The starting design is a 126-residue nanobody modelled against a HEAT repeat domain-containing protein from Bacteroidales, possibly just one domain of it. Structures and outcomes throughout are computed predictions, untested at the bench.

Target sequence: MDYSKKLSDLESIVRSCLMTDEDISFCNKLLLMLTMSSGNPEWVENLCIEIIKSQRNIELRGLAITCIGHLARIHGKINHKNVLTALTSVMDNAELSGRAEDAISDIEMFVKK

Starting nanobody: EVQLQASGGGLVQAGGSLRLSCAASGRTSSIFVVAWFRQAPGKEREFVTAITWSKGRTSYTDSVKGRFTISRDNAKNTVYLEMNSLKPEDTAVYYCATSDVLIPLNRPDPDDYDYWGQGTQVTVSS

Predicted structure:
């Protein structure tokens, strides 16, 4: 049994759920649980970036921004270029820009270059 | 696309004060952070201070804390640097800089800033 392939298939299913499922309350809970407990924080970070850049529900996109801050707090590292580009992309959206500023503040506090 | 104009430099005696201005024009909707850097003769450009446009959060290099104050006036697209208790080691060309990508305030790397004003000379005599 190839656990690497099975894990990849599961991750694809989870990503598909977060990107398409209409149950936003479920998606919020799933994303938060992954953020707080996943052993693969780079994968969760990429998932958050995808959600931030998407046309998904504004509350889920806002949570993805907040989860970037949580990943910074928990792990002390992020992919700076990818994360900063994603956060910048929502600065013209009044519903999201405040959360992006909060995420930047978390990065400043918990992530060292 | 963003243009920055730094001004307000001059010659001042130690213990004196100066106020620098950095006026932004062009595509000012892309300004998220403005920083001041300085470069003394024979030295590399060094970070002095930065301010975020939206919330006005600030960061200062240790050697200027308590003496320098950065502020902004969003209506005028201008950032100010009030320099008090000036010392001869503050002598440098001062530059303001920004980027169209968010920059965390704890990253004092001039290579992260893509838009730079012309420098303004500050000379502090002993």
């Amino acid at each position: 049994m190839d656990y690497s392939k099975k894990l990849s298939d599961l991750e694809s299913i989870v990503r598909s759920c977060l990107m398409t499922d209409e149950d936003i309350s479920f998606c919020n809970k799933l994303l938060l649980m992954l953020t707080m407990s996943s052993g693969n924080p780079e994968w969760v970070e990429n998932l958050c970036i995808e959600i931030i850049k998407s046309q998904r529900n504004i509350e889920l996109r806002g949570l993805a921004i907040t989860c970037i801050g949580h990943l910074a707090r928990i792990h002390g590292k992020i992919n700076h270029k990818n994360v900063l580009t994603a956060l910048t992309s929502v600065m013209d959206n009044a519903e999201l820009s405040g959360r992006a500023e909060d995420a930047i503040s978390d990065i400043e506090m918990f992530v060292k270059k | 696309e963003v243009q920055l104009q730094a001004s307000g430099g001059g010659l001042v005696q130690a213990g004196g004060s100066l106020r620098l201005s950095c006026a932004a024009s062009g595509r000012t909707s892309s300004i998220f952070v403005v920083a001041w850097f300085r470069q003394a003769p024979g030295k590399e450009r060094e970070f002095v201070t930065a301010i975020t446009w939206s919330k006005g959060r600030t960061s200062y290099t240790d050697s200027v804390k308590g003496r320098f104050t950065i502020s902004r006036d969003n209506a005028k697209n201008t950032v100010y640097l009030e320099m008090n208790s000036l010392k001869p080691e503050d002598t440098a060309v001062y530059y303001c800089a920004t980027s169209d990508v968010l920059i965390p305030l704890n990253r004092p790397d001039p290579d992260d800033y893509d838009y730079w004003g012309q420098g303004t000379q500050v000379t502090v005599s002993s």

Residues are numbered sequentially along each chain, not by an antibody scheme. The nanobody sits against the helices near the target's C-terminus. Its Phe32 (CDR1), Val101 and Leu102 (CDR3) cover a largely nonpolar patch formed by target Leu84, Leu87, Thr88, Met91 and Ile104. From CDR2, Lys55 and Arg57 reach an acidic strip of target Glu101, Asp102 and Glu108. Further along CDR3, Pro104, Leu105 and Asn106 gather around Glu108, while Arg107 meets target His80. This design is the first lead.

## Position 32

Isoleucine in place of Phe32 is expected to hurt. The phenylalanine rests against target Thr88 and Met91, and without it the model cannot place the nanobody reliably. A smaller, branched side chain may cover that surface less well than a flat ring.

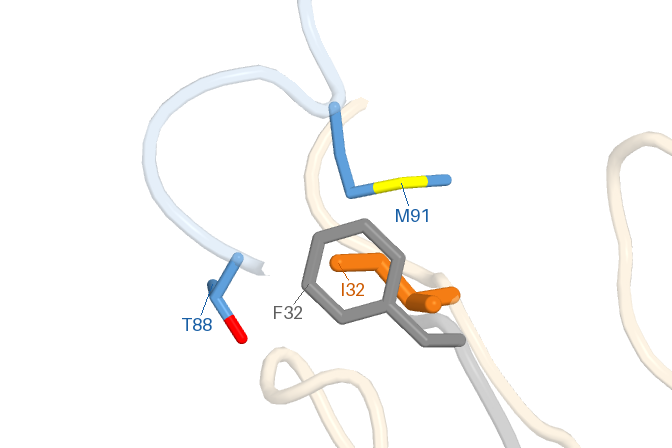
Isoleucine (orange) in place of Phe32 (gray), with target Thr88 and Met91 in blue. Only one of the repeated predictions is pictured each time, with dashes for its possible hydrogen bonds; only those that persist from model to model count as bonds in the text.

## Positions 100 and 105

Glutamine in place of Asp100, together with isoleucine in place of Leu105, is predicted to destabilize the complex. Position 100 only grazes target Thr88 either way. Ile105 keeps the backbone hydrogen bond to target Glu108 but no longer nestles against it. Elsewhere, binder Leu102 loses target Leu87, and binder Arg107 loses target His80. The loop seems to sit less snugly, though either replacement could be responsible.

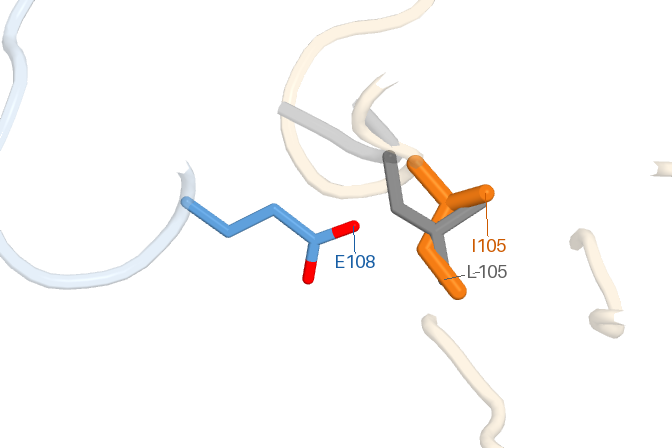
Isoleucine in place of Leu105, with target Glu108.

## Positions 32 and 106

This variant puts tyrosine in place of Phe32 and leucine in place of Asn106, and it is expected to hurt badly. No dependable binding mode emerges. Asn106 hydrogen-bonds to the backbone of target Glu108 and Val111, which a leucine side chain cannot do, while tyrosine adds a hydroxyl to the ring beside target Met91. Their effects cannot be separated.

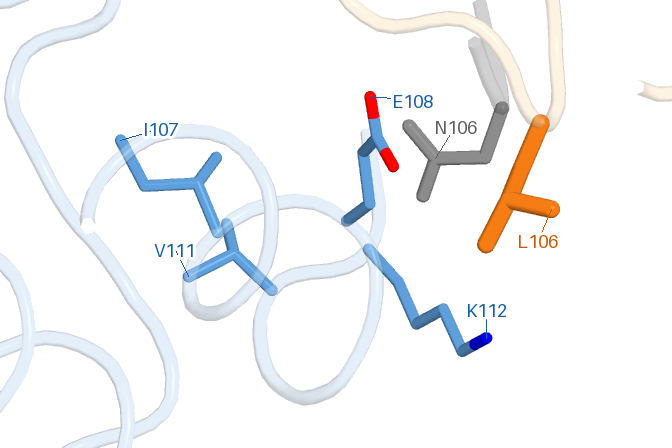
Leucine in place of Asn106, laid onto the earlier design's pose, with target Ile107, Glu108, Val111 and Lys112.

## Position 55

Arginine in place of Lys55 is predicted to stabilize the complex. Like the lysine, it lies along target Glu101 and forms a salt bridge with Asp102, but it also hydrogen-bonds to the backbone of Gly98. The guanidinium group keeps the positive charge and offers more hydrogen-bond donors, which plausibly explains the gain. This variant becomes the current lead.

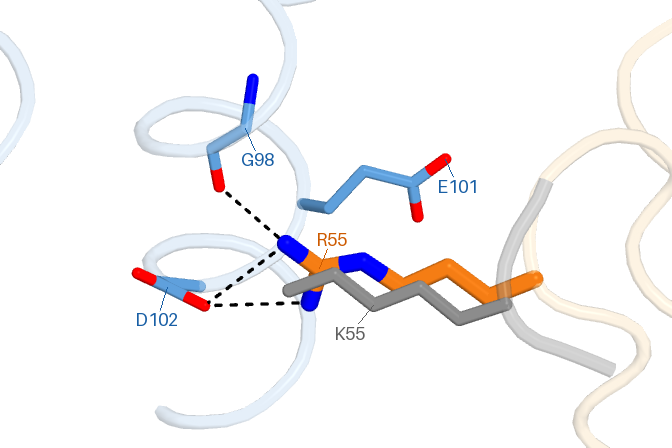
Arginine in place of Lys55, with target Gly98, Glu101 and Asp102.

## Position 102

With aspartate in place of Leu102, the complex is predicted to be strongly destabilized. The leucine sits among target Leu87, Thr88, Met91 and Ile104, its backbone hydrogen-bonded to Thr88. The variant has no trustworthy placement, probably because a short, charged side chain is costly to bury in so greasy a patch.

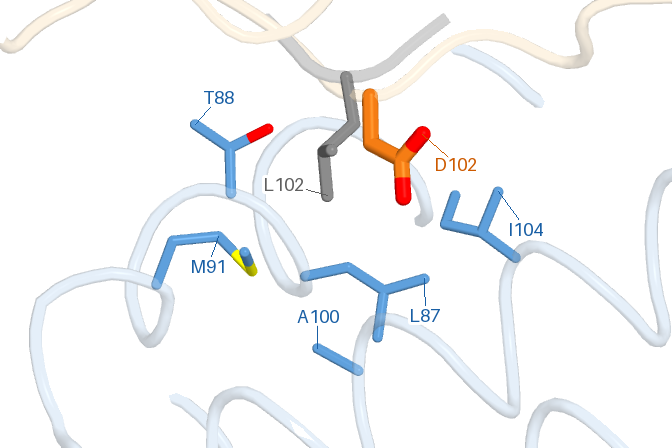
Aspartate in place of Leu102, laid onto the earlier design's pose, with target Leu87, Thr88, Met91, Ala100 and Ile104.

## Position 105

Glutamate in place of Leu105 is expected to hurt a great deal. The position loses both its backbone hydrogen bond and its packing with target Glu108, and merely brushes target Ser105. The whole nanobody shifts: its Thr52 and Trp53 pick up hydrogen bonds to target Glu101, but its Arg57 loses the salt bridge to Glu108, and its Val101 and Pro104 leave target Leu84. Repulsion from Glu108 may add to the cost of removing the leucine.

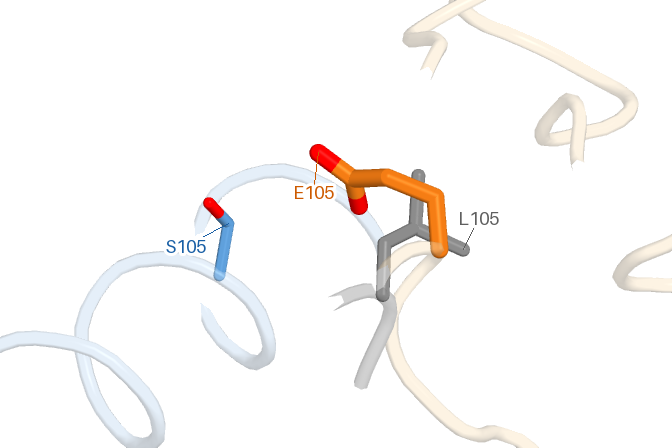
Glutamate in place of Leu105, with the old binder laid onto the new pose and target Ser105 drawn.

## Position 106

A large destabilization is predicted for arginine in place of Asn106, and the docking becomes uncertain. A positive charge near target Glu108 might look attractive, but the asparagine's hydrogen bonds go to the backbone of Glu108 and Val111. That arrangement probably needs a short polar side chain.

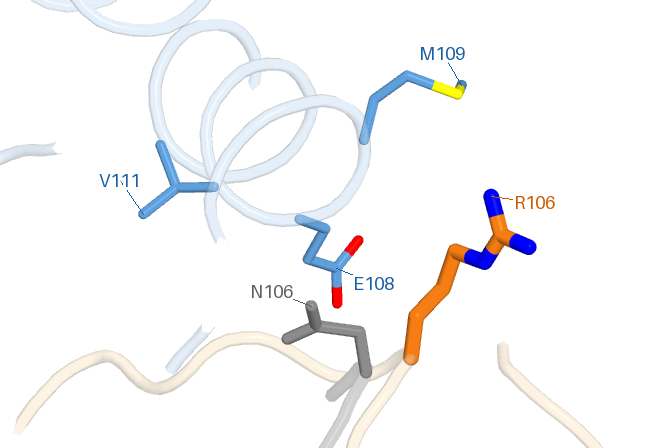
Arginine in place of Asn106, with target Glu108, Met109 and Val111.

## Positions 100 and 106

Isoleucine in place of Asp100, paired with proline in place of Asn106, is expected to hurt severely. The model settles on no clear arrangement. Asp100 has little contact to lose, whereas proline removes the amide that bonds to the target backbone and constrains the loop. That makes proline the likelier culprit, though the pair does not isolate it.

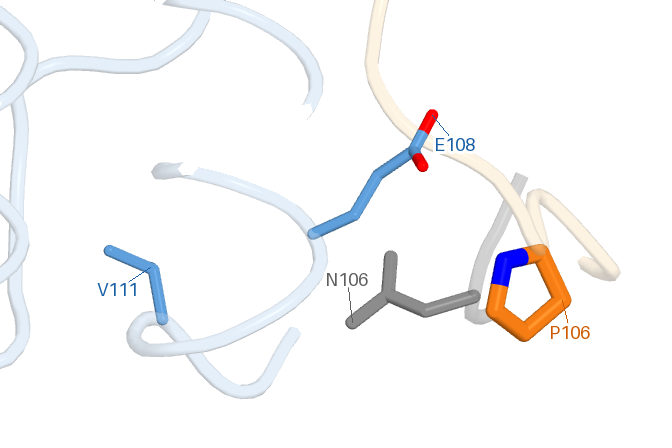
Proline in place of Asn106, laid onto the earlier design's pose, with target Glu108 and Val111.

## Position 54

Glycine in place of Ser54 is expected to make no real difference. Both residues only skim target Glu101, so the serine hydroxyl appears to contribute little. The current lead keeps its serine.

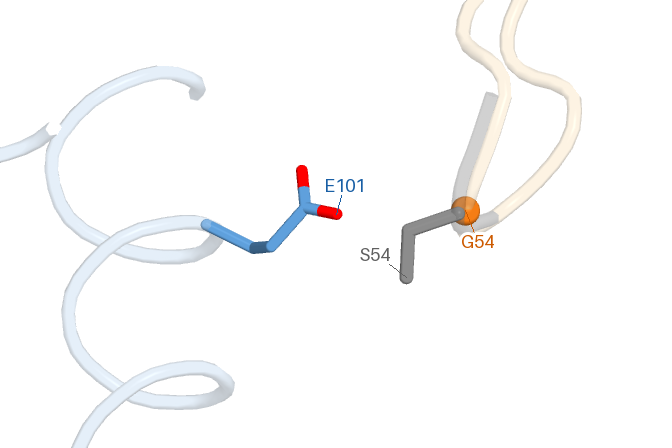
Glycine in place of Ser54, with target Glu101.

## Positions 101 and 102

Together, threonine in place of Val101 and methionine in place of Leu102 are predicted to destabilize the complex. Thr101 still meets target Leu84, but brings a hydroxyl to a nonpolar contact. Met102 keeps target Met91, Ile104 and the backbone hydrogen bond to Thr88, while giving up the packing against Leu87 and Thr88. Either change could make a poorer fit to the patch.

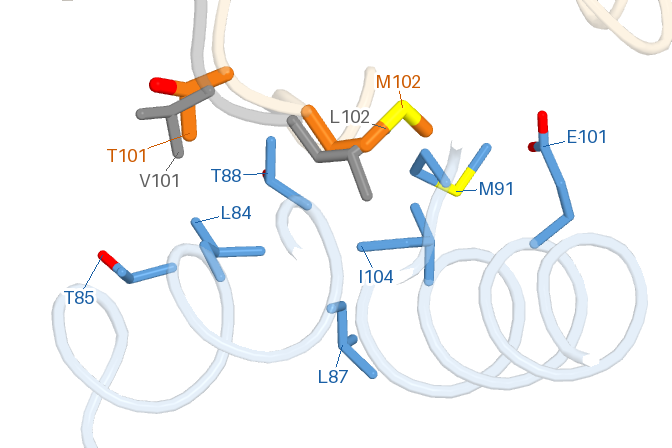
Threonine in place of Val101 and methionine in place of Leu102, with target Leu84, Thr85, Leu87, Thr88, Met91, Glu101 and Ile104.

## Position 55 again

Glutamate in place of Arg55 is expected to hurt considerably. It still lies along target Glu101, but the salt bridge to Asp102 and the hydrogen bond to Gly98 are gone, and its carboxylate sits close to both acidic residues. With lysine workable and arginine better, the position evidently favors positive charge.

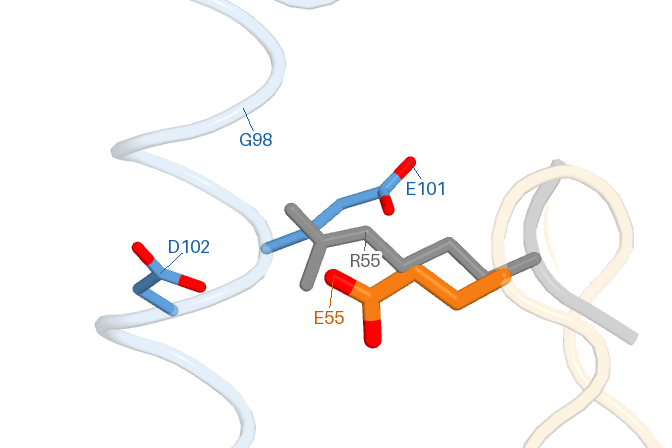
Glutamate in place of Arg55, with target Gly98, Glu101 and Asp102.

## Position 105 again

Phenylalanine in place of Leu105 is predicted to destabilize the complex sharply, leaving its geometry in doubt. The ring may be too bulky for the spot where leucine fits against target Glu108. Since the isoleucine and glutamate variants also fall short, leucine's shape seems to matter as well as its nonpolar character.

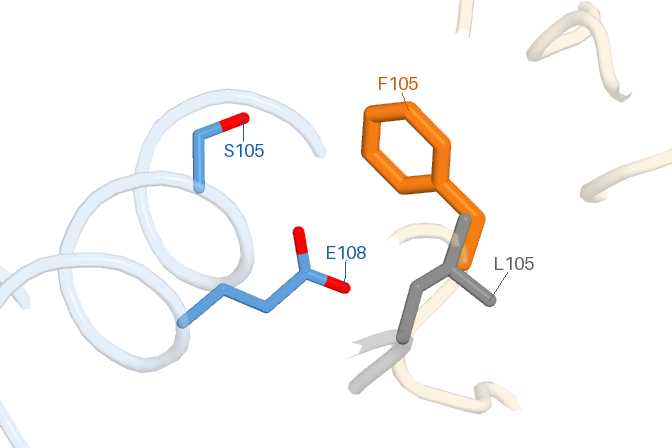
Phenylalanine in place of Leu105, with target Ser105 and Glu108.

## Positions 54 and 102

Arginine in place of Ser54, combined with tyrosine in place of Leu102, is expected to help. Where serine hardly reached the target, Arg54 lies against Met91 and hydrogen-bonds to its backbone. Tyr102 gives up packing against target Leu87 and Thr88, but keeps Met91, Ile104 and the backbone bond to Thr88. It also reaches target Glu101, resting against it and forming a hydrogen bond, so it spans the nonpolar patch and the acidic strip. Neither replacement can take the credit alone. Both join Arg55 in the current lead.

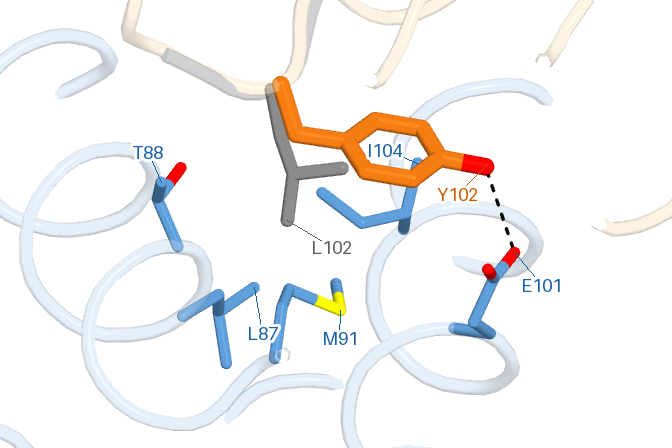
Tyrosine in place of Leu102, with target Leu87, Thr88, Met91, Glu101 and Ile104.

## Position 32 again

The complex is predicted to be greatly destabilized by glutamine in place of Phe32, with no convincing fit found. A flexible polar side chain is probably a poor cover for target Thr88 and Met91. Isoleucine, which at least stays nonpolar, cost less in its own comparison.

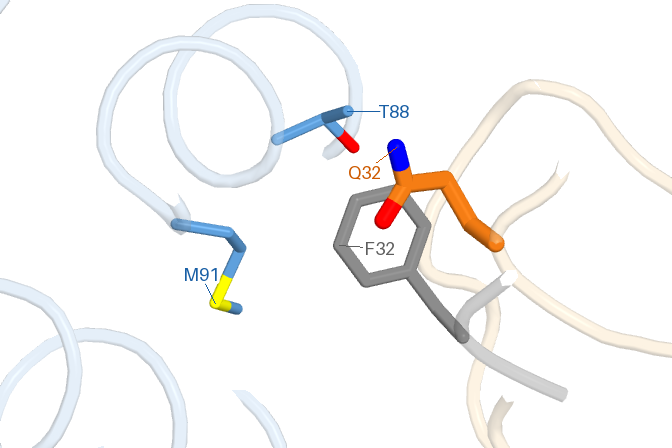
Glutamine in place of Phe32, with target Thr88 and Met91.

## Positions 57 and 107

Lysine in place of Arg57, along with asparagine in place of Arg107, is expected to hurt. Lys57 keeps the salt bridge to target Glu108 and adds a hydrogen bond to target Ser105. Asn107, however, loses target His80 and only just reaches target Lys113.

Other contacts move too. Binder Pro104 gains target Ile104, and binder Asp112 forms a salt bridge with Lys113. Meanwhile Arg54 stops resting on target Met91, and Asn106 loses target Val111 and Lys113. The losses apparently outweigh the gains, but cannot be assigned to one replacement.

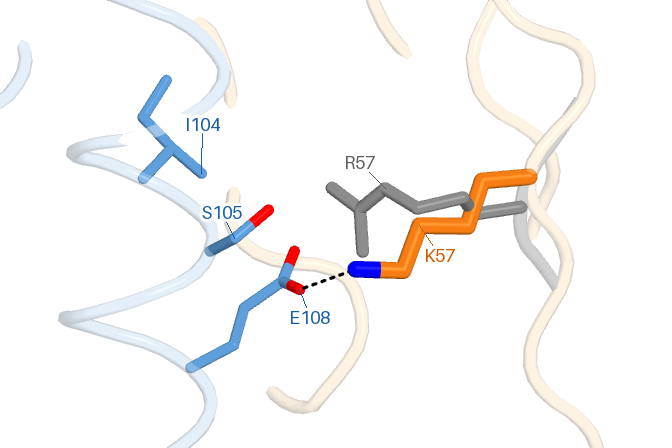
Lysine in place of Arg57, with target Ile104, Ser105 and Glu108.

## Position 106 again

Lysine in place of Asn106 is predicted to destabilize the complex heavily, and the nanobody's position becomes unreliable. In the current lead, the asparagine bonds to the backbone of target Glu108 and Val111 and also lies against Lys113. As with arginine, a long cationic side chain seems unable to reproduce that close fit.

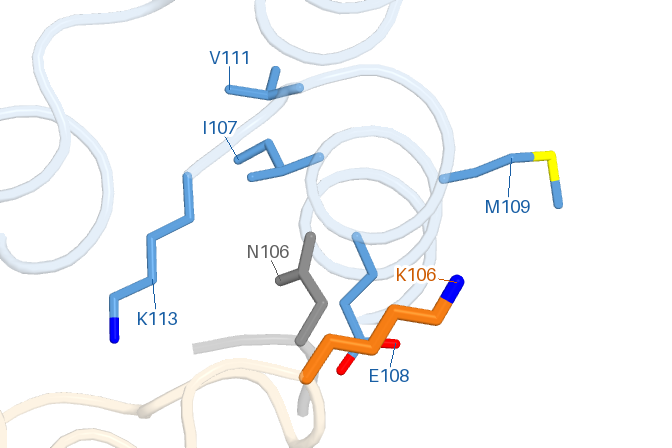
Lysine in place of Asn106, with target Ile107, Glu108, Met109, Val111 and Lys113.

## Position 100

Glutamate in place of Asp100 is expected to hurt. Both side chains make only glancing contact with target Thr88, so the contacts do not explain the result.

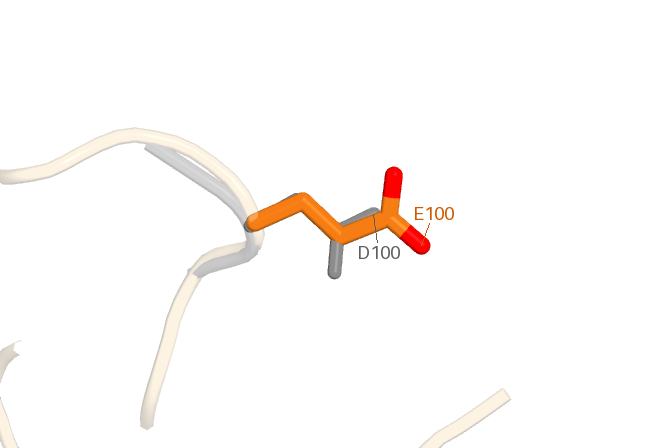
Glutamate in place of Asp100, with no target residue close enough to be drawn.

## The resulting design and what the target favors

The best design overall carries arginine in place of Ser54, arginine in place of Lys55 and tyrosine in place of Leu102. It is predicted to form a much more stable complex than the starting nanobody, although the modelled interface is only moderately certain. In this model Arg55 keeps its salt bridge to target Asp102, but no longer shows the hydrogen bond to Gly98.

Final nanobody: EVQLQASGGGLVQAGGSLRLSCAASGRTSSIFVVAWFRQAPGKEREFVTAITWRRGRTSYTDSVKGRFTISRDNAKNTVYLEMNSLKPEDTAVYYCATSDVYIPLNRPDPDDYDYWGQGTQVTVSS

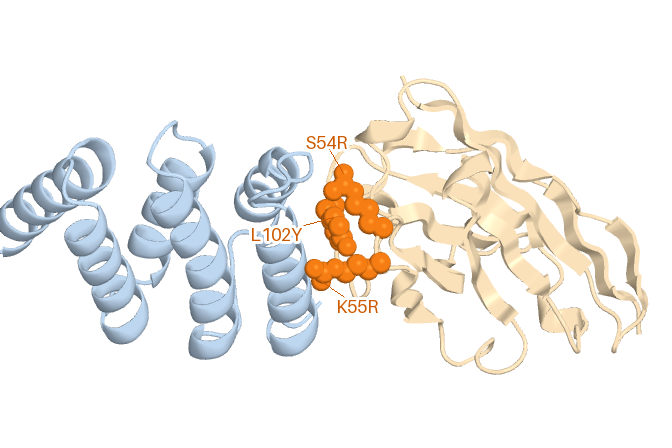
The whole final complex, with the target pale blue, the binder pale orange and the side chains that differ from the start as orange spheres.

The predictions favor nonpolar cover for the patch around target Leu84, Thr88, Met91 and Ile104, supplied by binder Phe32, Val101 and a large residue at 102. Tyrosine there, paired with Arg54, does best and adds hydrogen bonds at the patch's edges. The acidic strip favors positive charge, from arginine at binder position 55 and the retained Arg57. Around target Glu108, the preference is for an exact fit: binder Leu105 and the short amide of Asn106, with Pro104 alongside and Arg107 reaching target His80.

The predictions argue against acidic residues at binder positions 55, 102 and 105, against giving up the ring at 32, and against long basic side chains at 106. They also favor leaving Asp100 alone, however little it touches the target.